# A nanobody against a gibberellin-regulated protein

The starting design was a nanobody of 112 residues, modelled with all three CDR loops and part of its framework resting against a gibberellin-regulated protein from Phaseoleae. All structures and binding outcomes described here were computed rather than measured.

Target sequence: MALTRNTVVMAIFCFILIQELGIYNGNEHMVAANKIDCDGKCKNRCRKAGRYKMCIRACSTCCKRCNCVPPGTSGNTHFCPCYATLTTHGGKLKCP

Starting design: EVQLVESGGGLVQAGGSLRLSCVASGISISNEILAWYRQPPGNERDWVATINTGGTYYADSVKGRFTVSRDNAKNTLYLQMNSLEPEDTATYYCWDYANDIWGQGTLVTVSS

Predicted complex (target, then binder):
């Protein structure tokens, strides 16, 4: 198999494109927010709730928006200012 | 990889002052939610103070006597404790909310 000039040029371009794709794929300029474990933190937050399923749904909604759930089963809302003031569903549901 | 190391504990007389340090590695503390907790002998761990982007917050029992702060250049969280009382005797822990990481603690003993 003889390598033509066009074949060598195409191989070089592919090499360059692979390097650029690796640079784009490894781009650290896009800073993603540090995502907390909402499921785990909400399970703990709601473990003493009288209506556990309702608590989990509200907590998960608030955690997704705020990326924060206060520690403990109640109180400590200063840990998460967004969570402390957030309401959902037109103001009818506040974060547990 | 994230580590918190407390220091500055010791024995101090009532009315005295002490400053605790918590050096962080593996994270930058500049935008983290960080807290001090304490565990009195034979008791549960109690919240003491929090620092976040919104400010500083204190338990009622320490308000006006304790100050939490951070030095981003040194990646260090501080707890300045003034007017110490025997009831402040405890092991003090630094806590990183996001990673759920605790330091090993530093013992503060306040004698009468």
């Amino acid at each position: 198999m003889a390598l033509t000039r066009n074949t060598v040029v195409m191989a070089i371009f592919c090499f360059i494109l692979i390097q650029e794709l690796g640079i784009y794929n490894g781009n650290e300029h896009m800073v993603a927010a540090n995502k907390i474990d909402c499921d785990g933190k909400c399970k703990n937050r709601c473990r003493k709730a009288g209506r556990y399923k309702m608590c989990i749904r509200a907590c998960s909604t608030c955690c997704k928006r705020c990326n924060c759930v206060p520690p403990g089963t109640s109180g400590n809302t200063h840990f998460c200012p967004c969570y402390a003031t957030l309401t959902t569903h037109g103001g009818k549901l506040k974060c547990p | 990889e994230v580590q918190l190391v407390e220091s500055g504990g010791g024995l101090v007389q009532a009315g005295g002052s002490l400053r605790l340090s918590c050096v962080a590695s593996g994270i930058s503390i500049s935008n983290e939610i960080l807290a001090w907790y304490r565990q009195p002998p034979g008791n549960e761990r109690d919240w003491v103070a929090t620092i976040n982007t919104g400010g500083t917050y204190y338990a009622d029992s320490v308000k006006g006597r304790f100050t939490v702060s951070r030095d981003n250049a040194k990646n260090t969280l501080y707890l300045q404790m003034n007017s110490l009382e025997p009831e402040d005797t405890a092991t003090y822990y630094c806590w990183d909310y996001a990673n759920d990481i605790w330091g090993q603690g530093t013992l503060v003993t306040v004698s009468s």

Residues are numbered sequentially along each chain, not by an antibody convention. Much of the interface surrounded two helical residues of the target, His78 and Phe79. The binder's Ile33, Ala35, Tyr37, Trp47, Thr50 and Trp95 gathered around Phe79, while its Trp47, Thr50, Asn52 and Tyr57 met His78. In CDR3, Trp95 also touched the target's Pro71, and Tyr97 lay against the target's Ile36, Lys41, Cys68 and Val69.

Each round applied one or two mutations to the baseline, meaning the best design up to that point, and was judged against it.

## CDR1 beside the target's Phe79

Round 1 put leucine in place of Ile33 and threonine in place of Tyr57, and the predicted effect on binding was unfavorable. Ile33 had rested on the target's Phe79 and Tyr57 on its His78, but the variant could not be placed reliably. Leucine moves the branch point of the side chain, and threonine offers much less surface than a ring, so either might have loosened the fit. The starting design remained the baseline.

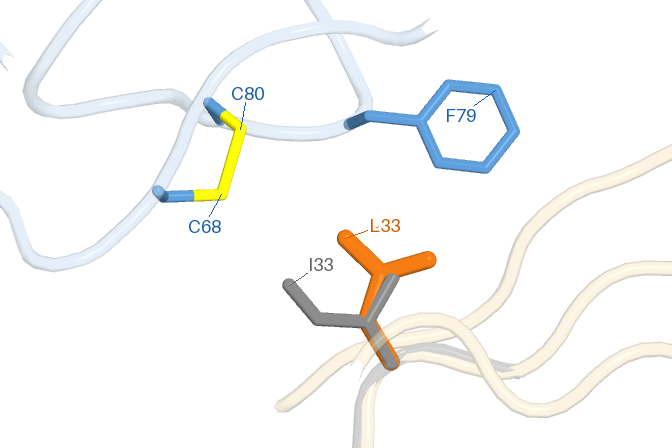
Leucine (orange) in place of Ile33 (gray), overlaid on the earlier pose, with target Cys68, Phe79 and Cys80 in blue. Throughout, dashed lines are the polar contacts of just the one model drawn; a bond that most other predictions lack is treated as absent in the text.

In round 2, the variant with tryptophan in place of Ile33 was predicted to bind less tightly than the baseline. No dependable model of the complex emerged. Both side chains are hydrophobic, so the likely difficulty was shape: a broad indole may not have fitted where isoleucine had met the target's Phe79.

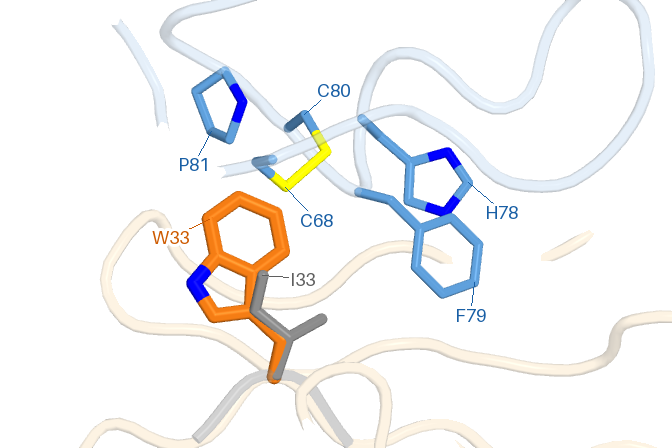
Tryptophan in place of Ile33, overlaid on the earlier pose near target Cys68, His78, Phe79 and Pro81.

## CDR3 and the surroundings of the target's His78 and Phe79

Following round 3, with leucine in place of both Thr50 and Tyr97, the binder was expected to hold the target less tightly. Thr50 had touched the target's His78 and Phe79 and hydrogen-bonded to the histidine, while Tyr97 had bonded to the backbone of target Val69. A leucine side chain can form neither bond. This offered a plausible explanation, although the variant's position was uncertain and the two effects could not be separated.

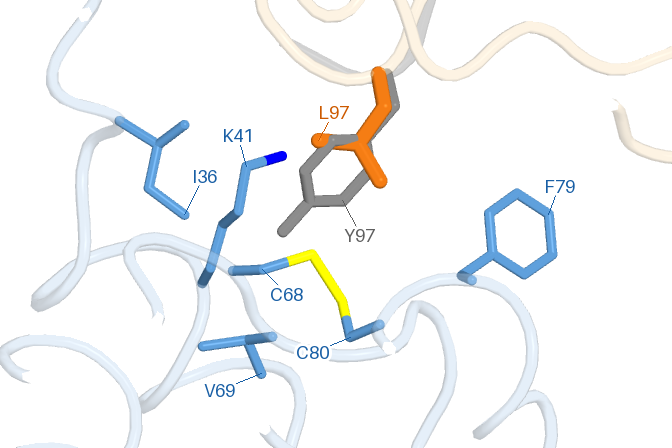
Leucine in place of Tyr97, overlaid on the earlier pose among target Ile36, Lys41, Cys68 and Val69.

The binder of round 4, with threonine in place of Tyr97, was predicted to bind far less avidly than the baseline. Tyrosine had spanned the target's Ile36, Lys41, Cys68 and Val69, and without it no convincing arrangement was found. Threonine retains a hydroxyl, but it was probably too short to cover this patch or reach the Val69 backbone.

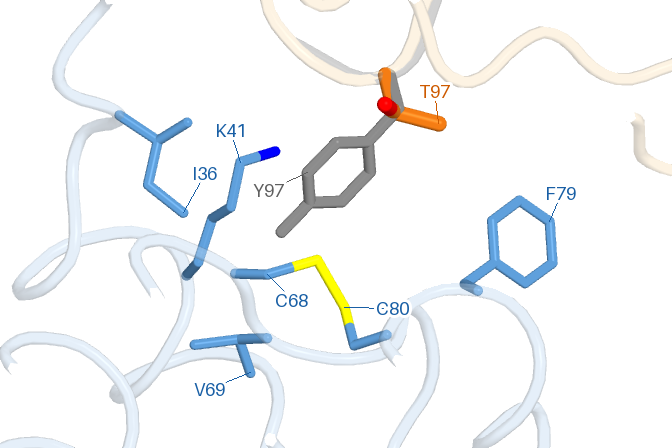
Threonine in place of Tyr97, overlaid on the earlier pose among target Ile36, Lys41, Cys68 and Val69.

In round 5, tyrosine in place of Asn52 weakened the computed binding. Asparagine had hydrogen-bonded to the backbone of the target's His78, whereas the tyrosine's contacts could not be established. A long, rigid aromatic side chain may have given up that bond without fitting the adjacent surface.

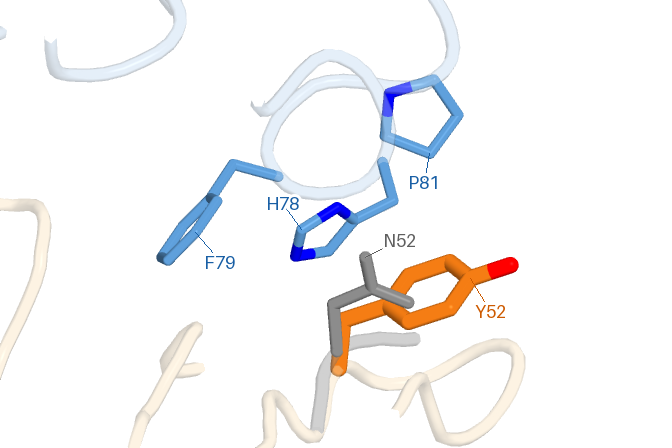
Tyrosine in place of Asn52, overlaid on the earlier pose beside target His78, Phe79 and Pro81.

Round 6 combined glycine in place of Ile33 with glutamine in place of Asn99. Next to the baseline, this variant was predicted to bind worse. Ile33 had leaned on the target's Phe79, while Asn99 had only grazed its Asn34, and the new complex was poorly defined. Glycine removes the side chain and makes the backbone more flexible, so it was the more obvious suspect, though it was not tested alone.

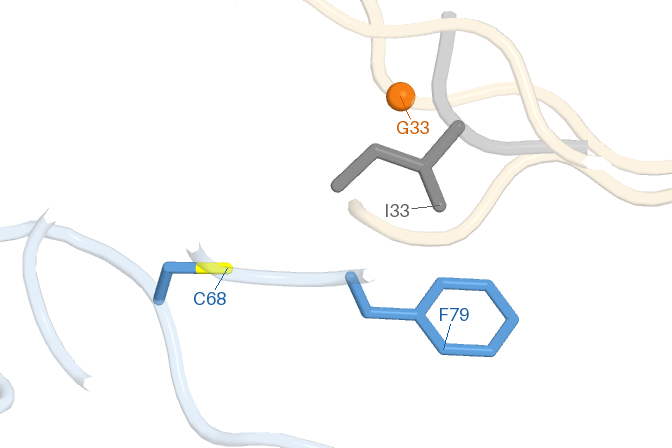
Glycine in place of Ile33, with target Cys68 and Phe79.

For asparagine in place of Tyr97, in round 7, the predicted effect was strongly unfavorable. The variant had no well-defined position on the target. Like threonine, asparagine can form hydrogen bonds but lacks the reach and flat face of a ring. The two single mutations together suggested that polarity alone was not enough for the patch between the target's Ile36 and Val69.

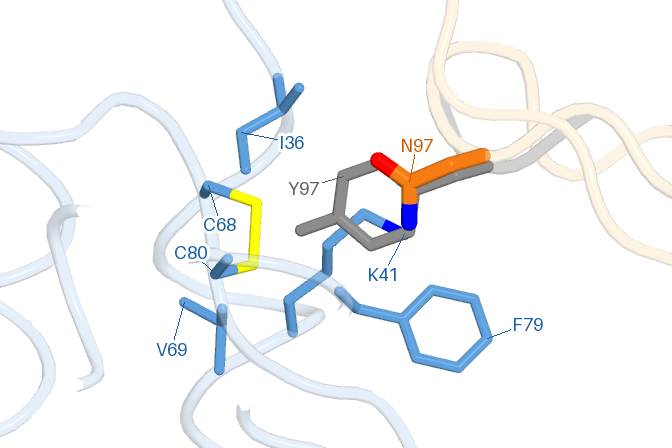
Asparagine in place of Tyr97, overlaid on the earlier pose among target Ile36, Lys41, Cys68 and Val69.

The round 8 variant, with serine in place of Ile33 and valine in place of Ala35, was modelled as binding less tightly than the baseline. Both original residues had touched the target's Phe79, and no trustworthy contacts could be assigned to their replacements. Serine withdrew nonpolar surface while valine added bulk, and either could have spoiled the seat for the phenyl ring. The baseline was still the starting design.

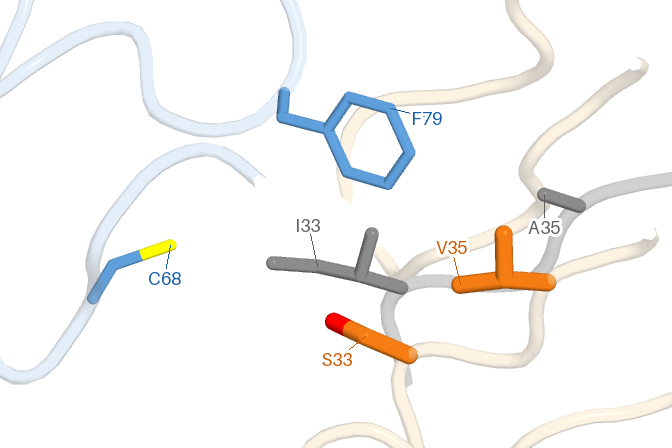
Serine in place of Ile33 and valine in place of Ala35, with target Cys68 and Phe79.

## CDR2 along the target's helix

Following round 9, with serine in place of Glu32 and histidine in place of Tyr57, the binder was expected to hold the target more tightly. Neither glutamate nor serine at position 32 made a lasting contact, and His57 lay against the target's His78 as tyrosine had done. The contacts therefore did not explain the gain, which might have come from the smaller ring or the loss of a negative charge. Both mutations entered the baseline.

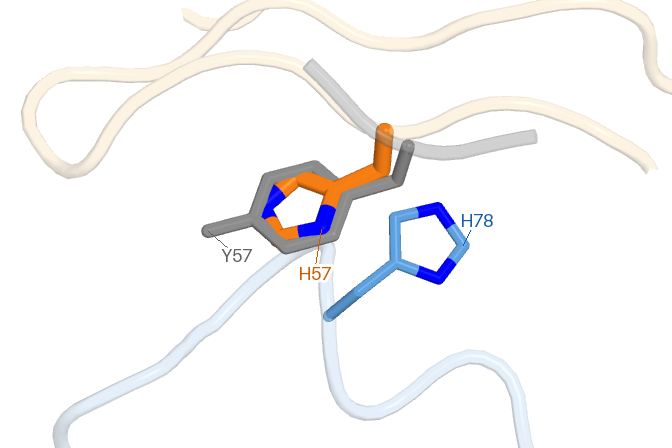
Histidine in place of Tyr57, beside target His78.

With isoleucine in place of Asn52, the binder of round 10 was predicted to bind far more avidly than the new baseline. The hydrogen bond to the backbone of target His78 gave way to packing against target Pro81. An exposed hydrogen bond often yields little, because water competes for both partners, whereas covering a proline ring buries nonpolar surface. Given the result with tyrosine here, isoleucine's compact shape probably mattered as well. The mutation was carried forward with Ser32 and His57.

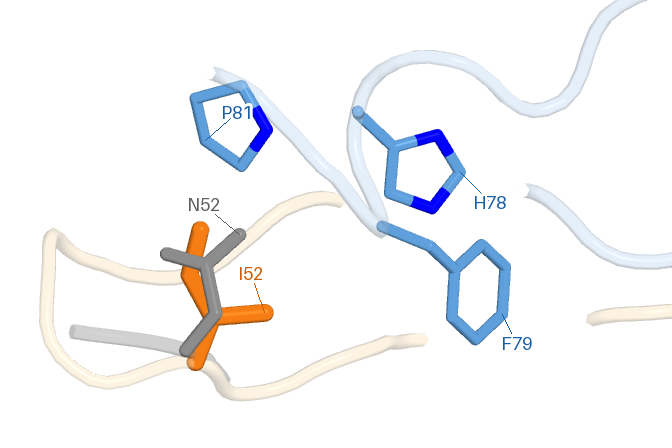
Isoleucine in place of Asn52, with target His78, Phe79 and Pro81.

## CDR3 and its partners in the other loops

In round 11, tyrosine in place of Trp95 and methionine in place of Tyr97 greatly weakened the predicted binding. In the baseline, Trp95 lay on the target's Pro71 and Phe79, and Tyr97 had added to its original contacts a hydrogen bond from its own backbone to target Lys41. The variant could not be positioned with confidence. Shrinking one aromatic side chain and exchanging the other for a flexible chain without a hydroxyl probably undermined this part of the interface.

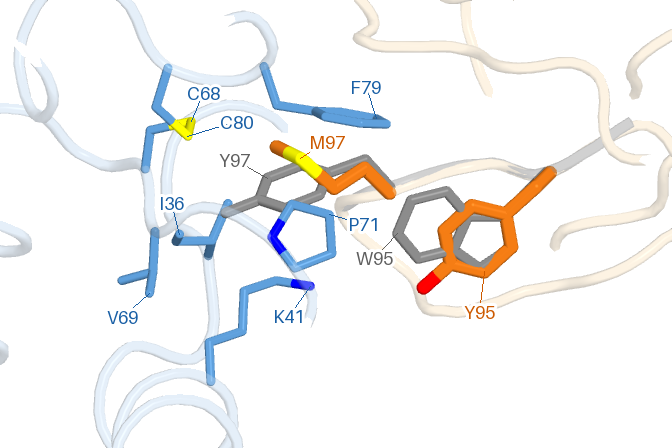
Tyrosine in place of Trp95 and methionine in place of Tyr97, overlaid on the earlier pose with target Ile36, Lys41, Val69, Pro71 and Phe79.

Round 12 brought valine in place of Ile52 and histidine in place of Ala98. Compared with the baseline, the variant was computed to bind far worse. Valine, one carbon smaller, lost the contact with target Pro81 and only brushed His78 and Phe79. Histidine settled against target Ile36, where alanine had merely skimmed Ile36 and Lys41. The lost proline contact was a reasonable explanation, but a cost from the histidine could not be excluded.

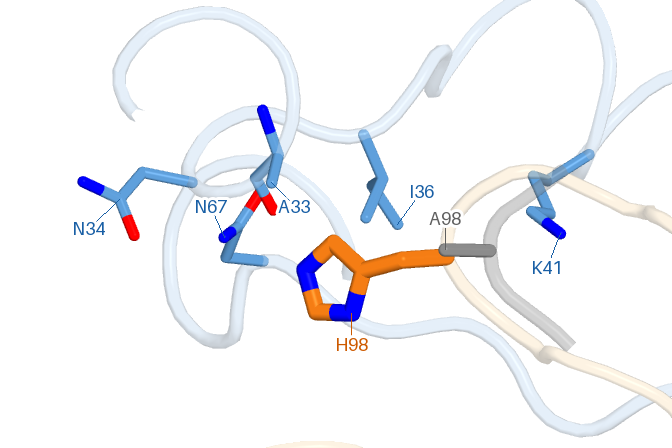
Histidine in place of Ala98, with target Asn34, Ile36, Lys41 and Asn67.

Round 13 set tyrosine in place of Ile33 and leucine in place of Ala35, with a strongly unfavorable effect on predicted binding. Both mutations enlarged side chains that had already touched the target's Phe79. Crowding around that ring seemed likely, although there was no reliable structure to confirm it.

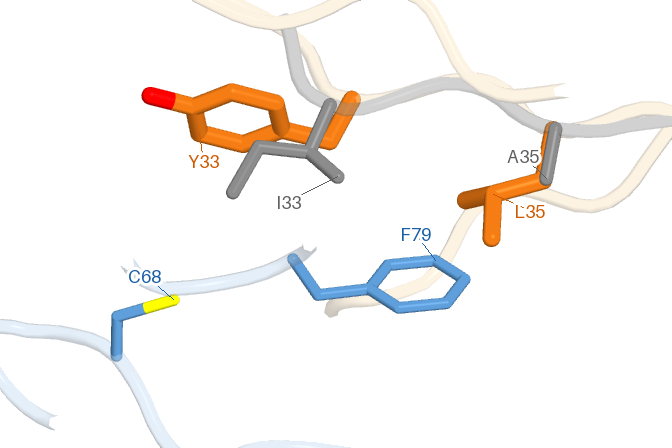
Tyrosine in place of Ile33 and leucine in place of Ala35, overlaid on the earlier pose near target Cys68 and Phe79.

The round 14 variant, with valine in place of Ile33 and leucine in place of Ala98, was predicted to bind far less tightly than the baseline. Valine kept the contact with target Phe79, and the binder's Tyr37 regained a contact with that ring which the baseline had lost. Leucine met target Asn34, in contrast to alanine's light touch on Ile36 and Lys41. Meanwhile the binder's Tyr97 came away from both Ile36 and Lys41 and lost its backbone hydrogen bond to the lysine. The damage thus appeared to be indirect, with new contacts failing to compensate for the disturbance of an unmutated residue.

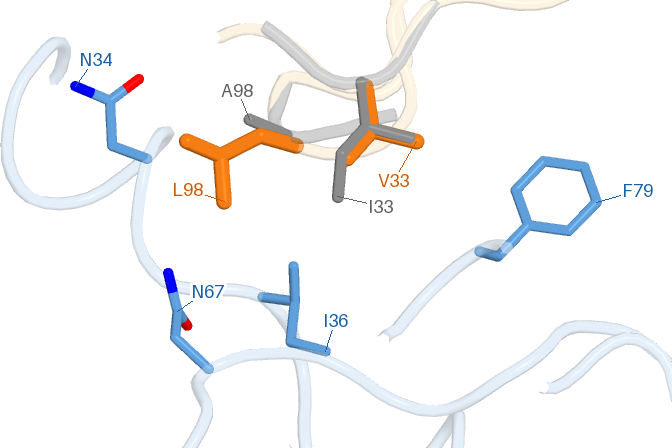
Leucine in place of Ala98 and valine in place of Ile33, with the old binder overlaid on the new pose near target Asn34, Ile36, Asn67 and Phe79.

After round 15 placed tyrosine in place of Ile52 and methionine in place of Trp95, the binder was expected to hold the target much less tightly. The original pair had covered the target's Pro81, Pro71 and Phe79, and the new contacts were indeterminate. Tyrosine had already fared poorly at position 52, and methionine lacks the broad face of an indole, so both may have contributed.

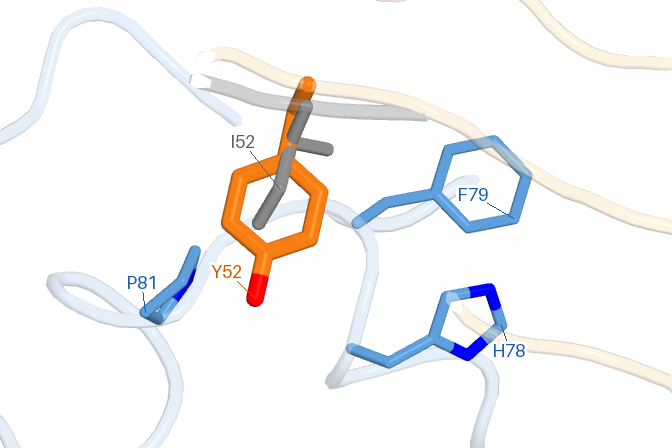
Tyrosine in place of Ile52, overlaid on the earlier pose beside target His78, Phe79 and Pro81.

## The surface beneath the target's His78 and Phe79

The binder of round 16, with lysine in place of Thr50, was predicted to bind far less avidly than the baseline. Threonine had fitted against the target's His78 and Phe79 while hydrogen-bonding to the former. With lysine, no clear binding arrangement appeared. Its long chain probably lacked room, and burying its charge would have been costly.

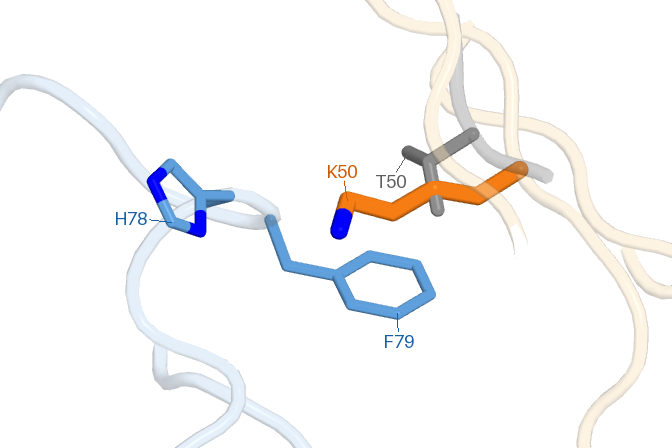
Lysine in place of Thr50, with target His78 and Phe79.

In round 17, leucine in place of Thr50 and threonine in place of Ile52 sharply weakened the modelled binding. The baseline had offered a hydroxyl to the target's His78 and a hydrocarbon to its Pro81, and these mutations reversed that pattern. The variant's geometry remained uncertain, but the result suggested that the placement of polar and nonpolar groups mattered more than their overall balance.

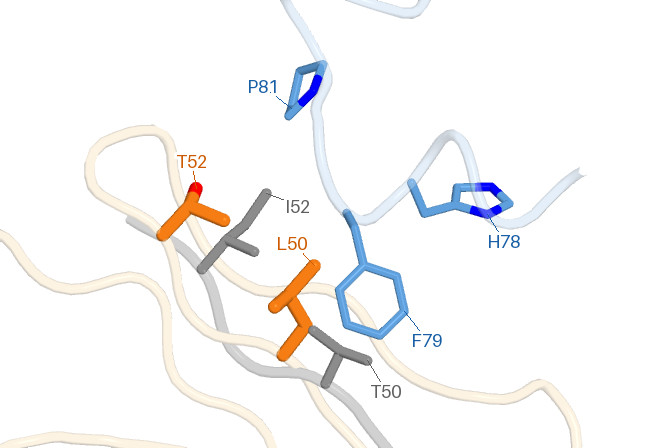
Leucine in place of Thr50 and threonine in place of Ile52, with target His78, Phe79 and Pro81.

Round 18 introduced proline in place of Ala35, and next to the baseline the variant was predicted to bind far worse. Alanine had touched the target's Phe79, while the proline variant gave no credible complex. Proline restricts the backbone and lacks an amide hydrogen, so it may have distorted the strand supporting this contact.

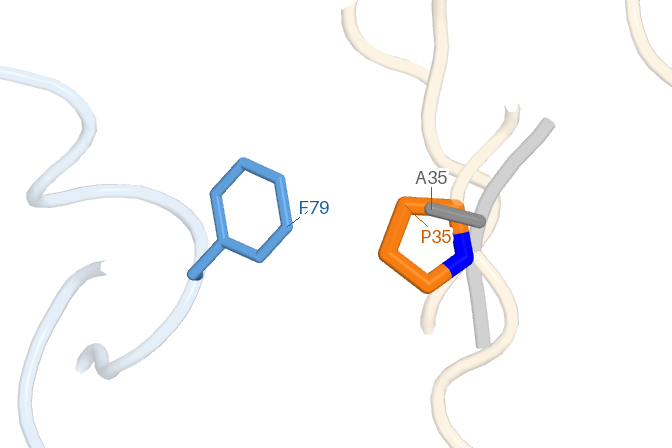
Proline in place of Ala35, beside target Phe79.

For proline in place of His57, in round 19, the computed effect on binding was strongly unfavorable. Histidine, like tyrosine before it, had laid a ring against the target's His78, and the variant could not be placed with any assurance. Loss of that aromatic contact, strain in the backbone, or both could have been responsible.

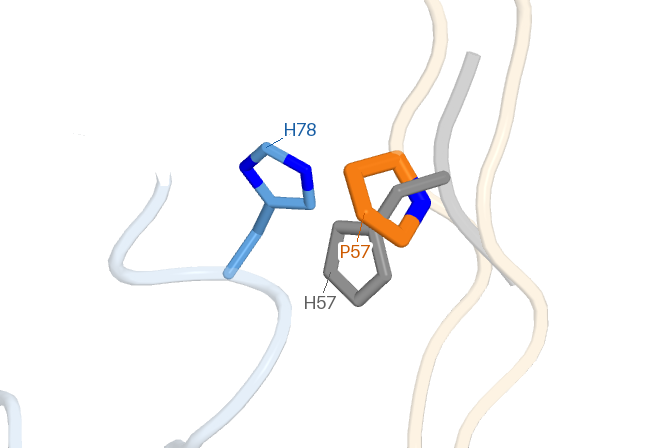
Proline in place of His57, beside target His78.

## The interface as a whole

The best design was that of round 10, with serine in place of Glu32, isoleucine in place of Asn52 and histidine in place of Tyr57. It was predicted to bind far better than the starting design, although its modelled interface carried only moderate confidence.

Final design: EVQLVESGGGLVQAGGSLRLSCVASGISISNSILAWYRQPPGNERDWVATIITGGTHYADSVKGRFTVSRDNAKNTLYLQMNSLEPEDTATYYCWDYANDIWGQGTLVTVSS

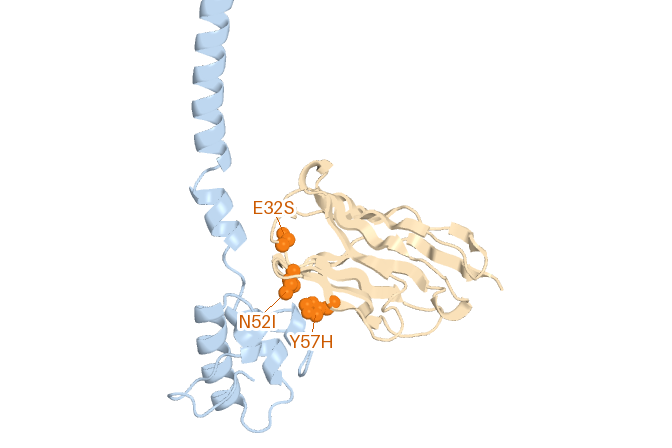
The final complex, with the target in pale blue, the binder in pale orange and the side chains that differ from the start as orange spheres.

The predictions favored a close-fitting, largely nonpolar seat for the target's Phe79, built from the binder's Ile33, Ala35, Trp47, Thr50 and Trp95. Beside the target's His78, they favored a small hydrogen-bonding residue at binder position 50 and an aromatic ring at 57, though the benefit of histidine was never separated from that of Ser32. The clearest single gain came from isoleucine at 52, a branched aliphatic side chain long enough to reach the target's Pro81. At 97 they favored tyrosine, which both covered the target's Ile36, Lys41, Cys68 and Val69 and hydrogen-bonded within that patch.

Single mutations in the binder argued against tryptophan at 33, lysine at 50, tyrosine at 52, short polar residues at 97, and proline at 35 or 57. Paired mutations argued, less conclusively, against enlarging Ala35 or Ala98, shrinking Ile33 or Ile52, and replacing Trp95. Overall, the predictions favored extending nonpolar contact onto the target's Pro81 while preserving both the seat for its Phe79 and the contacts of the binder's Tyr97.